The target was a phage tail assembly chaperone from Microvirga, or possibly one domain of it. Its binding site consisted of a largely nonpolar helical surface and adjoining loops, one of them rich in proline. The binder was a nanobody of 123 residues.

Target sequence: MPRFYDTCAGPIGGLYLPPVAWDVLQRETIQTLAELVDLADRLEQFDGMEPRMAEVIREALVRVAPPEEPTVGEMLLGPWCA

Starting nanobody sequence: EVQLVESGGGVVQPGGSLRLSCAASGFISSILGMYWYRQAAGIERELIASIIGKSITGYVDSVKGRFTISRDNSENTMYLQMNSLRAEDTGLYYCTAVEIDPSDSGFDRTEYWGQGTLVTVSS

Predicted structure:
Amino acid sequence: MPRFYDTCAGPIGGLYLPPVAWDVLQRETIQTLAELVDLADRLEQFDGMEPRMAEVIREALVRVAPPEEPTVGEMLLGPWCA
Amino acid sequence: EVQLVESGGGVVQPGGSLRLSCAASGFISSILGMYWYRQAAGIERELIASIIGKSITGYVDSVKGRFTISRDNSENTMYLQMNSLRAEDTGLYYCTAVEIDPSDSGFDRTEYWGQGTLVTVSS
Repeated sequence: MPRFYDTCAGPIGGLYLPPVAWDVLQRETIQTLAELVDLADRLEQFDGMEPRMAEVIREALVRVAPPEEPTVGEMLLGPWCA
Repeated sequence: EVQLVESGGGVVQPGGSLRLSCAASGFISSILGMYWYRQAAGIERELIASIIGKSITGYVDSVKGRFTISRDNSENTMYLQMNSLRAEDTGLYYCTAVEIDPSDSGFDRTEYWGQGTLVTVSS
């Protein structure tokens, strides 16, 4: 199962999500941050989107959005998957 | 150009309530999120509440359960309901918004800041 350290960057810049979350977003053709924000309160409606995964996505959205730079600790927690 | 205007600040007693409003003076086509920051005297400004889209909220621990951030269906007005106010909530409250180009992959963002509204909690 994906862990906290298993998040990775993907097609939507600035987000670090588990690979299974990226798979669901790609399957649902969600390609931009604006699209994801519009759907963020309804993620559980997608096939394959477990409630915990939806919460992980929403938490990532809260962290990527603010105008201030993230802390160094946050940068260390979300490297590229590859 | 778009400007954010805060209102609703004032003087209240401890335990009291205030409702802050933040309205945009123009159209913002794709708001990623809106935020409240607070600055007490002699302290760096801190993020205290976030709303992403219309309903995804986040709070710092010191305000959880007492403050509620929300947005109107009109989309460009945000509120902060502040209950059970304490002396340490005194400060200048700023609203902010982040606009994103809907055709972009997520990194071209425009940030808007208000000038702040003062909240004083004193007995």

All structures and outcomes described here were predicted by a structural model and remain unverified by experiment. Residues are numbered sequentially along each chain, not by an antibody scheme.

At the outset, the nanobody's binding loops CDR1 and CDR2 lay against the target's helices around Leu33, Val37, Leu61 and Val62, while residues from CDR1, CDR3 and the framework gathered around target Pro67. Each round altered the best design so far, called the reference, and was judged against it.

## Round 1: position 32

The mutation Leu32Tyr replaced a CDR1 leucine that rested on target Leu33, Val37 and Ala65. Grafting it onto the starting design improved the predicted grip on the target, and the variant became the reference. The tyrosine kept contact with target Leu33 and Val37, reached Leu61 and Val64, and formed a hydrogen bond to the Leu61 backbone. Its larger ring probably covered the nonpolar surface more fully.

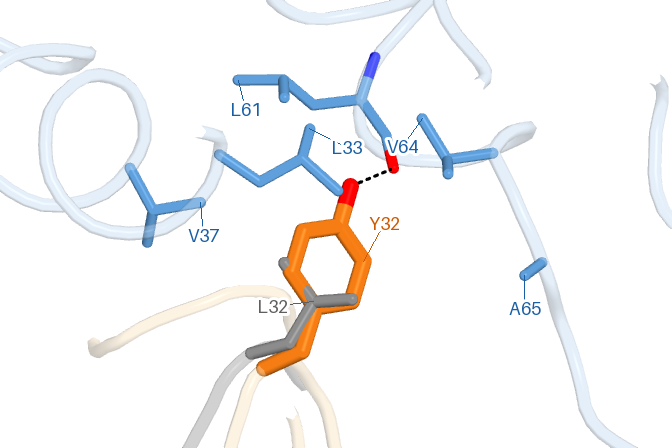
Leu32Tyr beside target Leu33, Val37, Leu61, Val64 and Ala65, with the old side chain in gray, the new one in orange and target residues in blue. These views use one predicted model apiece and draw its polar contacts as dashes; the text counts only contacts that most of the models share.

## Round 2: position 32

Tyr32Phe removed the hydroxyl through which the binder's tyrosine bonded to the backbone of target Leu61. All told, the variant was predicted to bind about as well as the reference, and tyrosine stayed. Phenylalanine still covered target Leu33, Val37, Leu61 and Val64, which suggested that the ring mattered more than the hydrogen bond.

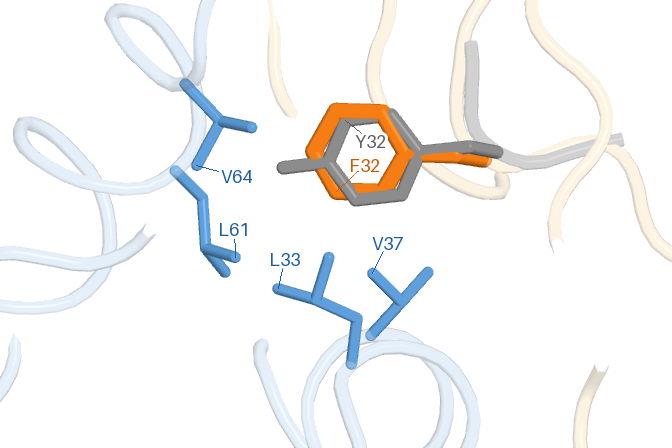
Tyr32Phe with target Leu33, Val37, Leu61 and Val64.

## Round 3: positions 32, 52, 109 and 111

Tyr32Leu/Ile52Leu/Arg109Tyr/Glu111Asp altered all three binding loops. Binder Tyr32 and Ile52 had shared target Val37 and Leu61, Arg109 had bonded to the backbone of target Ala65, and Glu111 had leaned on target Pro67. Together, these mutations in the binding region strongly disfavored predicted binding and were discarded. The variant could not be placed reliably on the target, so no contacts were available to explain the loss.

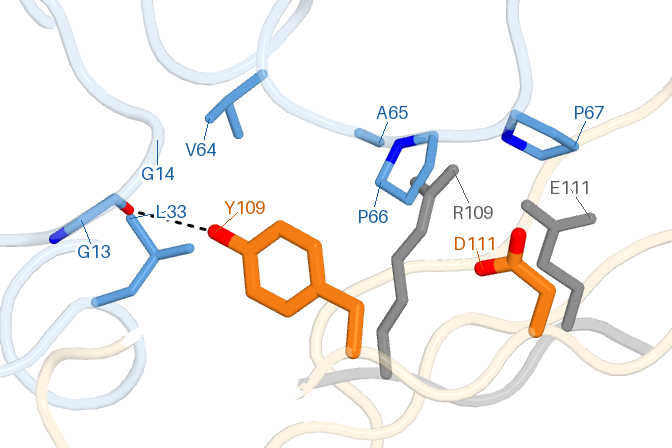
Arg109Tyr and Glu111Asp with target residues including Val64, Ala65, Pro66 and Pro67.

## Round 4: position 52

Ile52Ser put a small polar residue in place of the CDR2 isoleucine that touched target Val37, Leu61 and Val62. The variant's computed affinity appeared far lower than that of the reference, and isoleucine was retained. No dependable bound arrangement emerged. Serine presumably lacked the hydrocarbon bulk needed to shield this patch from water.

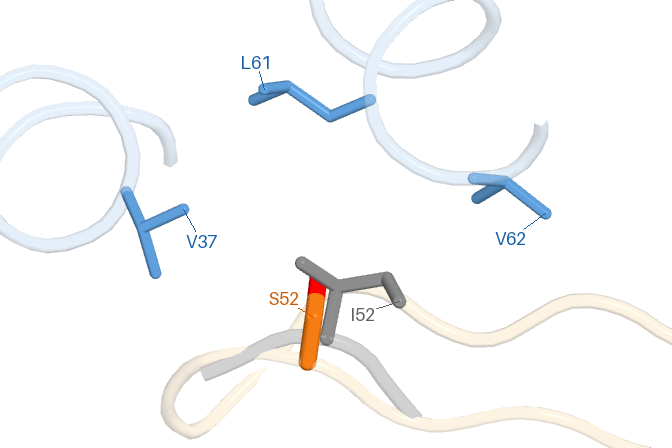
Ile52Ser, laid onto the earlier design's pose, with target Val37, Leu61 and Val62.

## Round 5: position 109

Arg109Lys exchanged one positive side chain for another in CDR3, where arginine had lain against target Ala65 and bonded to its backbone. When it was introduced, predicted binding improved, and the variant became the reference.

Lysine touched target Ala65 and Thr71 and formed hydrogen bonds to the backbone of Pro66 and Glu69. Some contacts lapsed elsewhere, including that of binder Leu47 with target Pro66. Lysine's compact ammonium group may have fitted among the loop's carbonyl oxygens more easily than arginine's broad, flat guanidinium group.

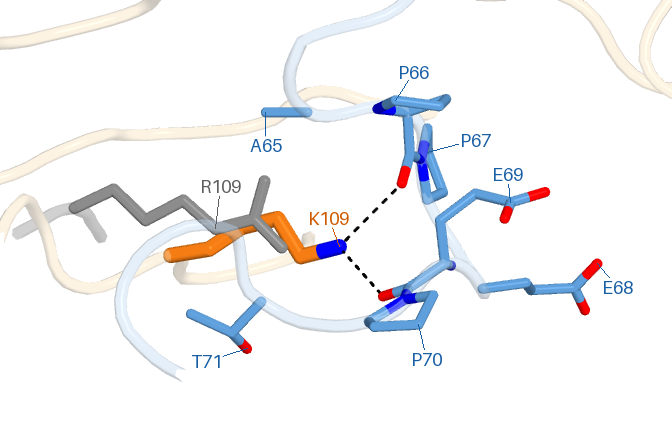
Arg109Lys with the target loop from Ala65 to Thr71.

## Round 6: positions 32, 104, 109 and 111

Tyr32Phe/Asp104Ser/Lys109Arg/Glu111Asp came next. Binder Asp104 had no stable partner, whereas the others bonded to the target backbone: Tyr32 at Leu61, Lys109 at Pro66 and Glu69, and Glu111 at Glu68. Toward this target, the variant was a worse predicted binder than the reference and was set aside.

The nanobody shifted and those bonds disappeared, with Arg109 bonding to target Ala65 instead. Weaker engagement of the loop was a plausible cause, although no single mutation could be blamed.

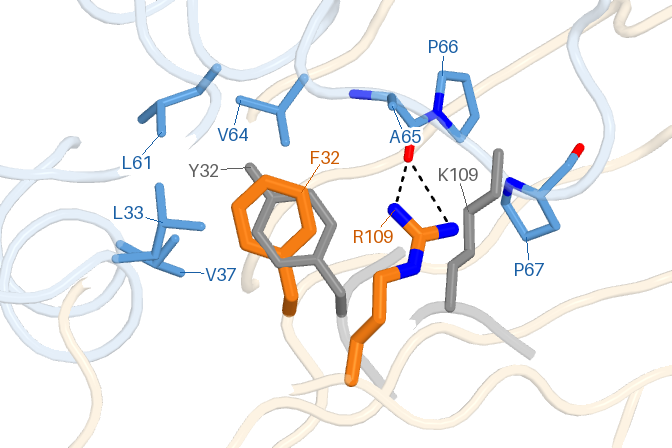
Tyr32Phe and Lys109Arg with target residues including Leu33, Val37, Leu61, Ala65 and Pro66.

## Round 7: position 111

Glu111Asp alone shortened the CDR3 residue that touched target Pro67 and bonded to the Glu68 backbone. Grafting it onto the reference loosened the modelled grip, so glutamate stayed.

Aspartate still met target Pro67 but lost the hydrogen bond. Binder Tyr37 and Lys109 also lost their bonds to the loop's backbone, although Phe107 gained contact with target Gly13 and Gly14. With the charge unchanged, glutamate's extra reach seemed to be what supported the surrounding network.

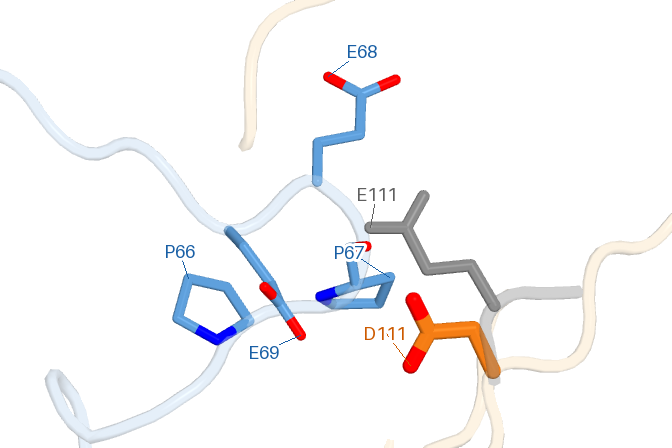
Glu111Asp with target Pro66, Pro67, Glu68 and Glu69.

## Round 8: position 58

Gly58Ala added a methyl group to a CDR2 residue that only grazed target Val62. Overall, the variant bound no differently in the prediction and was not adopted. Alanine settled against target Val62 and binder Ile56 reached target Leu61, while binder Phe107 left target Leu33. These small gains and losses may have cancelled.

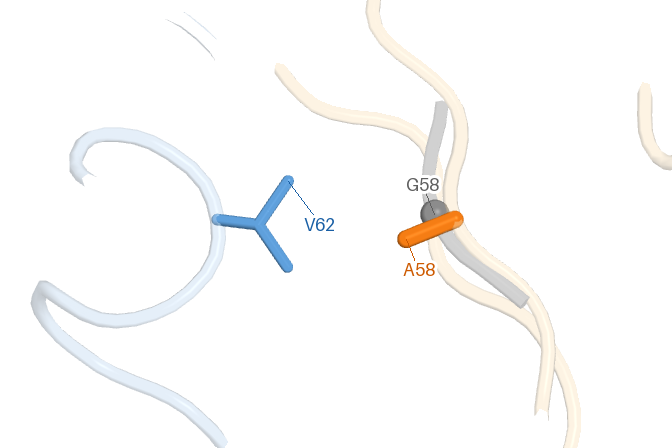
Gly58Ala with target Val62.

## Round 9: position 111

Glu111Met substituted a long, uncharged side chain for the glutamate that engaged target Pro67 and Glu68. In this part of the binding region, it disfavored predicted binding and was dropped.

Methionine lay against target Pro66 and Pro67 without the bond to Glu68. The nanobody moved, and its Tyr37 lost hold of target Pro67. Taken with the aspartate result, this suggested that the position needed both length and a polar tip.

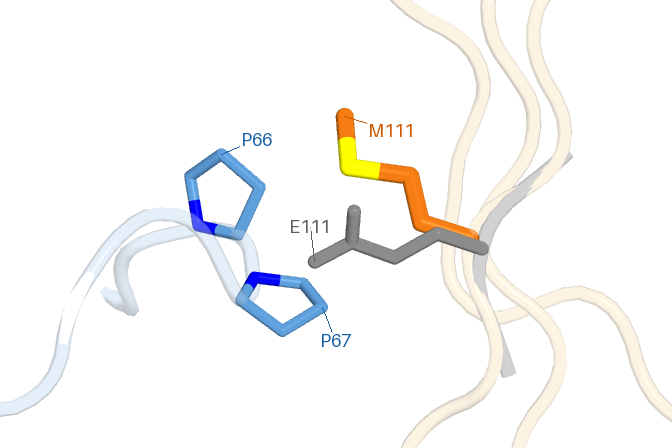
Glu111Met, with the old binder laid onto the new pose, beside target Pro66 and Pro67.

## Round 10: positions 32, 53, 56 and 107

Tyr32Leu/Gly53Tyr/Ile56Leu/Phe107Tyr changed residues facing the target's helices. Binder Tyr32 and Phe107 had shared target Leu33 and Val64, Gly53 had brushed target Val37, and Ile56 had touched target Ala40 and Arg58. Seemingly, the variant's predicted affinity was far lower, and the reference stood.

The model found no convincing placement for it. Losing the ring at position 32 or crowding position 53 could have contributed, but the effects could not be separated.

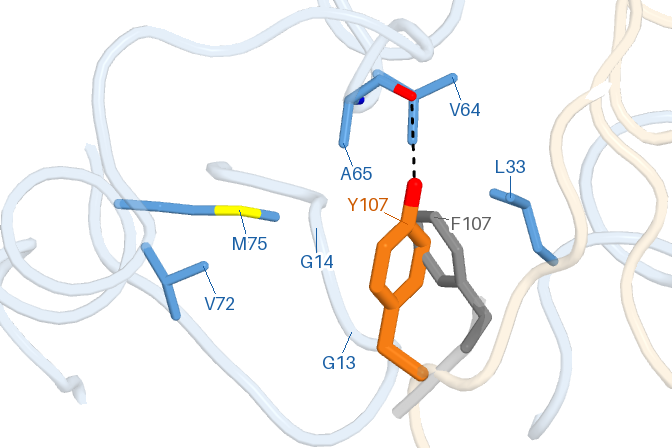
Phe107Tyr with target residues including Gly13, Gly14, Leu33, Val64 and Ala65.

## Round 11: position 55

Ser55Asn enlarged a polar CDR2 residue in marginal contact with target Asp41. Once it was introduced, predicted binding stayed about the same, and serine was kept. Asparagine likewise only skimmed Asp41, while binder Phe107 picked up target Gly13. The position probably lay too near the rim for this exchange to matter.

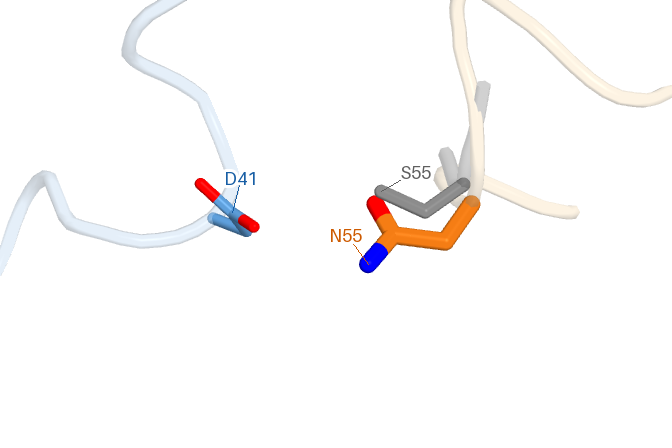
Ser55Asn with target Asp41.

## Round 12: position 32

Tyr32Arg placed a charged side chain where the binder's ring had covered target Leu33, Val37 and Val64. Against this target, the variant was predicted to be a much worse binder than the reference and was rejected.

Arginine made no lasting contact, and binder Phe107 lost target Leu33 and Val64. Burying a charge on a nonpolar surface is costly, which probably kept arginine from taking the ring's place.

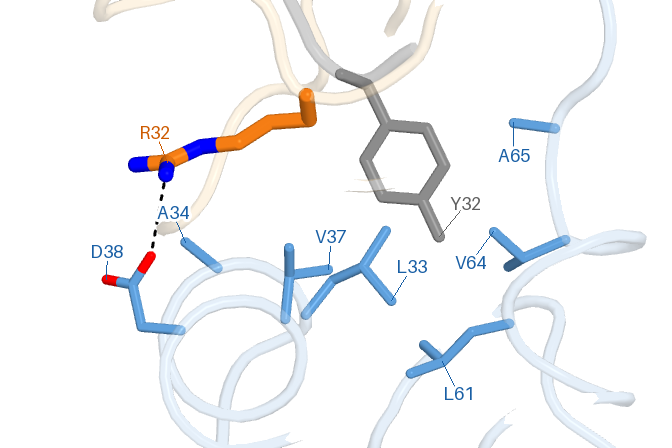
Tyr32Arg with target residues including Leu33, Val37, Asp38, Leu61 and Val64.

## Round 13: position 52

Ile52Leu moved the branch point of a side chain that, in this reference, touched target Val37 and Val62. Grafting it onto the reference greatly loosened the predicted grip, and isoleucine stayed.

Leucine met target Leu61 and Val62 but not Val37, and binder Lys109 lost contact with target Ala65. Shape therefore seemed to matter as well as hydrophobicity, though these modest changes did not fully explain so large a loss.

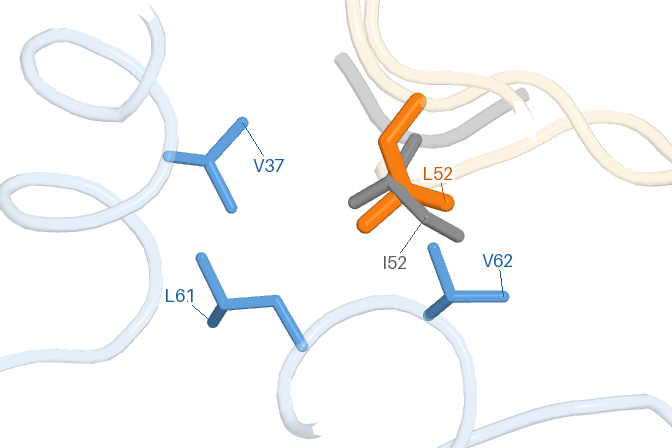
Ile52Leu with target Val37, Leu61 and Val62.

## Round 14: position 58

Gly58Ile installed a branched side chain where glycine had scarcely reached target Val62. All told, the variant was computed to bind far more weakly and was discarded.

Isoleucine did contact Val62, but binder Phe107 traded target Val64 and Ala65 for Gly13. Since alanine had been tolerated, the greater bulk may have disturbed the seating of the wider interface.

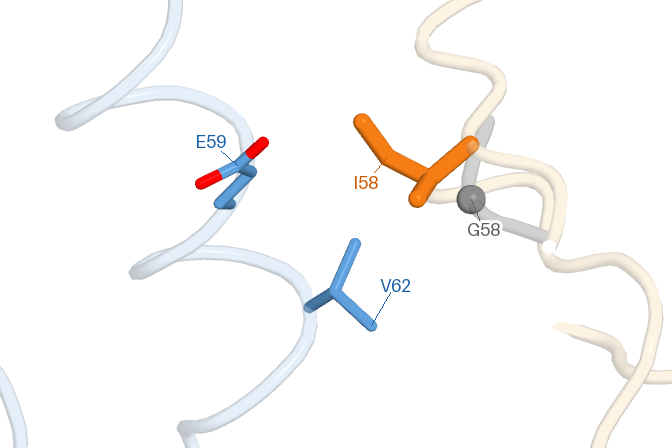
Gly58Ile with target Glu59 and Val62.

## Round 15: positions 30, 50, 58 and 104

Ser30Tyr/Ser50Val/Gly58Ala/Asp104Ser changed four lightly engaged residues. Binder Ser30 and Asp104 had no persistent target contact, and Ser50 and Gly58 only brushed target Val62. Within the binding region, this combination favored predicted binding, and all four mutations entered the reference.

Binder Tyr30 lay on target Ala34 and formed hydrogen bonds to its backbone and to Asp38. Binder Val50 and Ala58 closed against target Val62, while Ser104 merely grazed target Thr32 and Leu33. Along the loop, binder Tyr37 moved its backbone bond from target Pro67 to Glu68, and Lys109 released target Ala65 and Glu69. Broader coverage of the helices was the likely benefit, though no one mutation could be credited.

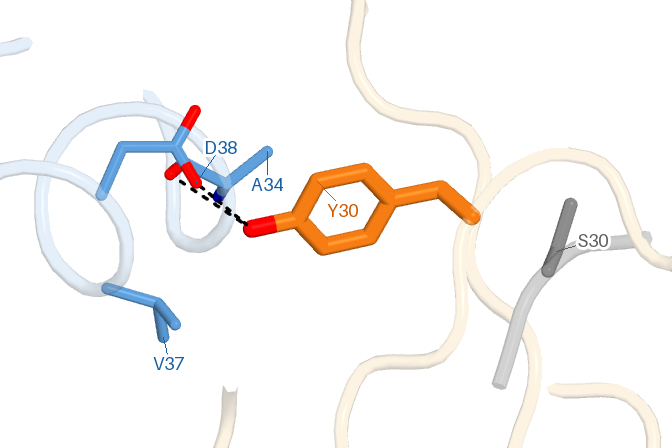
Ser30Tyr with target Ala34, Val37 and Asp38.

## Round 16: positions 35, 107, 109 and 111

Tyr35Gly/Phe107Trp/Lys109Glu/Glu111Gly altered residues facing the target's loops. Binder Tyr35, Lys109 and Glu111 had engaged the target's Pro66–Pro67 pair, and Phe107 had spanned target Gly13, Gly14, Val64 and Ala65. The variant's modelled affinity appeared far below that of the reference, which was retained.

The glycines and Glu109 made little or no contact, and Trp107 met target Leu33 and Val64. Binder Tyr37 and Trp113 also lost target Pro67. Removing side chains and reversing a charge had probably dismantled the enclosure around the prolines.

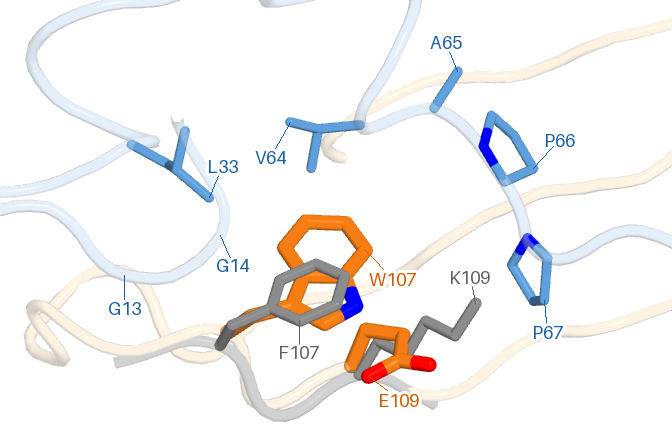
Phe107Trp and Lys109Glu with target residues including Gly13, Leu33, Val64, Pro66 and Pro67.

## Round 17: position 98

Val98Tyr enlarged a CDR3 residue that sat against target Pro67. When it was introduced, expected binding weakened, so valine stayed. Tyrosine touched both target Pro66 and Pro67, but binder Tyr37 lost target Glu68, and binder Tyr32 lost target Ala65. The ring may have gained its contact by crowding an already occupied space.

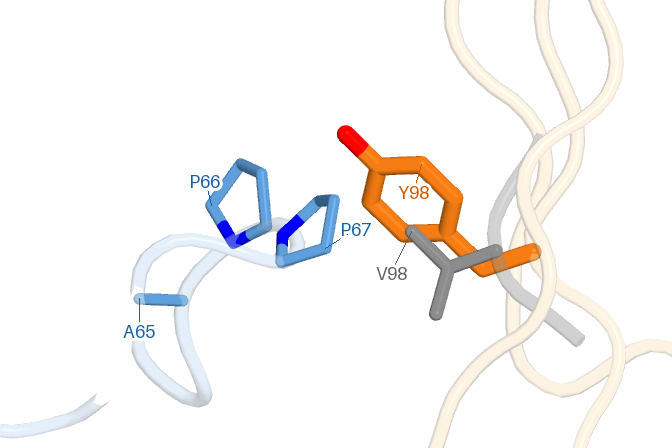
Val98Tyr with target Ala65, Pro66 and Pro67.

## Round 18: positions 30, 35, 102 and 105

Tyr30Ser/Tyr35Arg/Pro102Arg/Ser105Tyr changed CDR1 and CDR3. Binder Tyr30 had held target Ala34 and Asp38, and Tyr35 had covered target Pro66 and Pro67. Binder Pro102 had skimmed target Thr32 and Ala34, and Ser105 had bonded backbone to backbone with target Gly13. For this target, the variant was a far worse predicted binder than the reference and was not kept.

Binder Arg102 formed a salt bridge with target Asp38, and Tyr105 met target Gln31 and Thr32. However, binder Ser30 had no stable partner, and both Arg35 and Tyr37 were out of contact with target Pro67. The new interactions apparently could not replace the lost aromatic packing.

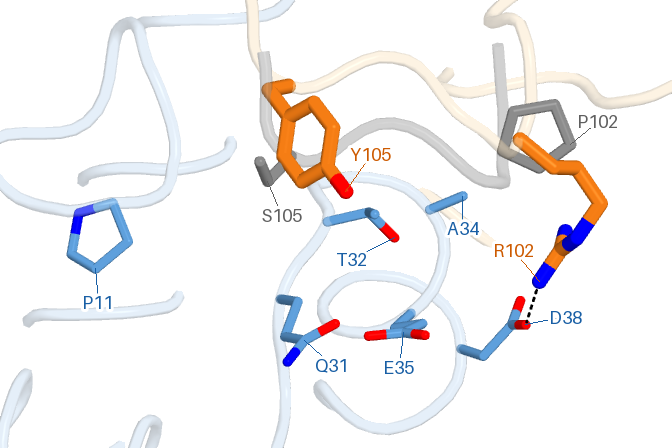
Ser105Tyr and Pro102Arg with target residues including Gln31, Thr32, Ala34 and Asp38.

## The final design

The best design was the reference established in round 15, which differed from the start by Ser30Tyr/Leu32Tyr/Ser50Val/Gly58Ala/Asp104Ser/Arg109Lys. It was predicted to bind far better than the starting nanobody, with moderate confidence in the modelled interface.

Final nanobody sequence: EVQLVESGGGVVQPGGSLRLSCAASGFISYIYGMYWYRQAAGIERELIAVIIGKSITAYVDSVKGRFTISRDNSENTMYLQMNSLRAEDTGLYYCTAVEIDPSSSGFDKTEYWGQGTLVTVSS

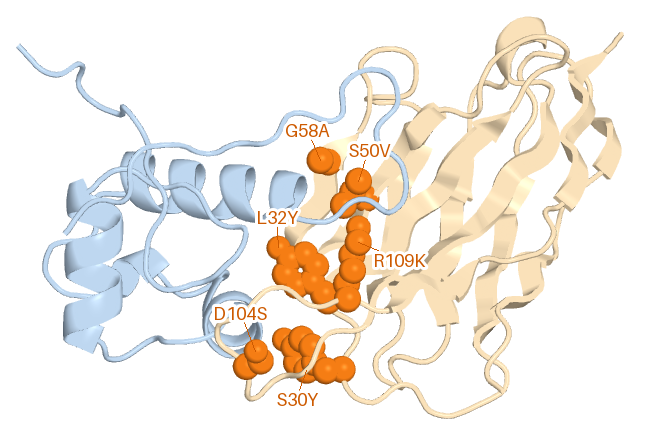
The whole final complex, with the target in pale blue, the binder in pale orange and the side chains that differ from the start as orange spheres.

## What the target wanted from a binder

On the target's helices, the predictions favored closely fitted nonpolar side chains. Binder position 32 did best with an aromatic ring, either tyrosine or phenylalanine, over target Leu33, Val37, Leu61 and Val64. Position 52 called for isoleucine, for which even leucine was a poor substitute. Tyr30 beside target Ala34 and Asp38, and Val50 and Ala58 against target Val62, were favored as a group that also included Ser104.

At the target's proline-rich loop, the predictions favored enclosing Pro67 with binder Tyr35, Tyr37, Val98, Glu111 and Trp113 while offering hydrogen bonds to the loop's backbone. Lysine was preferred to arginine at 109, and glutamate to aspartate or methionine at 111. The final interface also included a salt bridge from binder Arg45 to target Glu68, and binder Phe107 bridging target Gly13 and Val64, though neither residue was tested alone.

The predictions argued against arginine at 32, a small polar or differently branched residue at 52, bulky side chains at 58 or 98, and combinations that stripped the packing from target Pro67. A new contact seldom compensated for disturbing those already in place.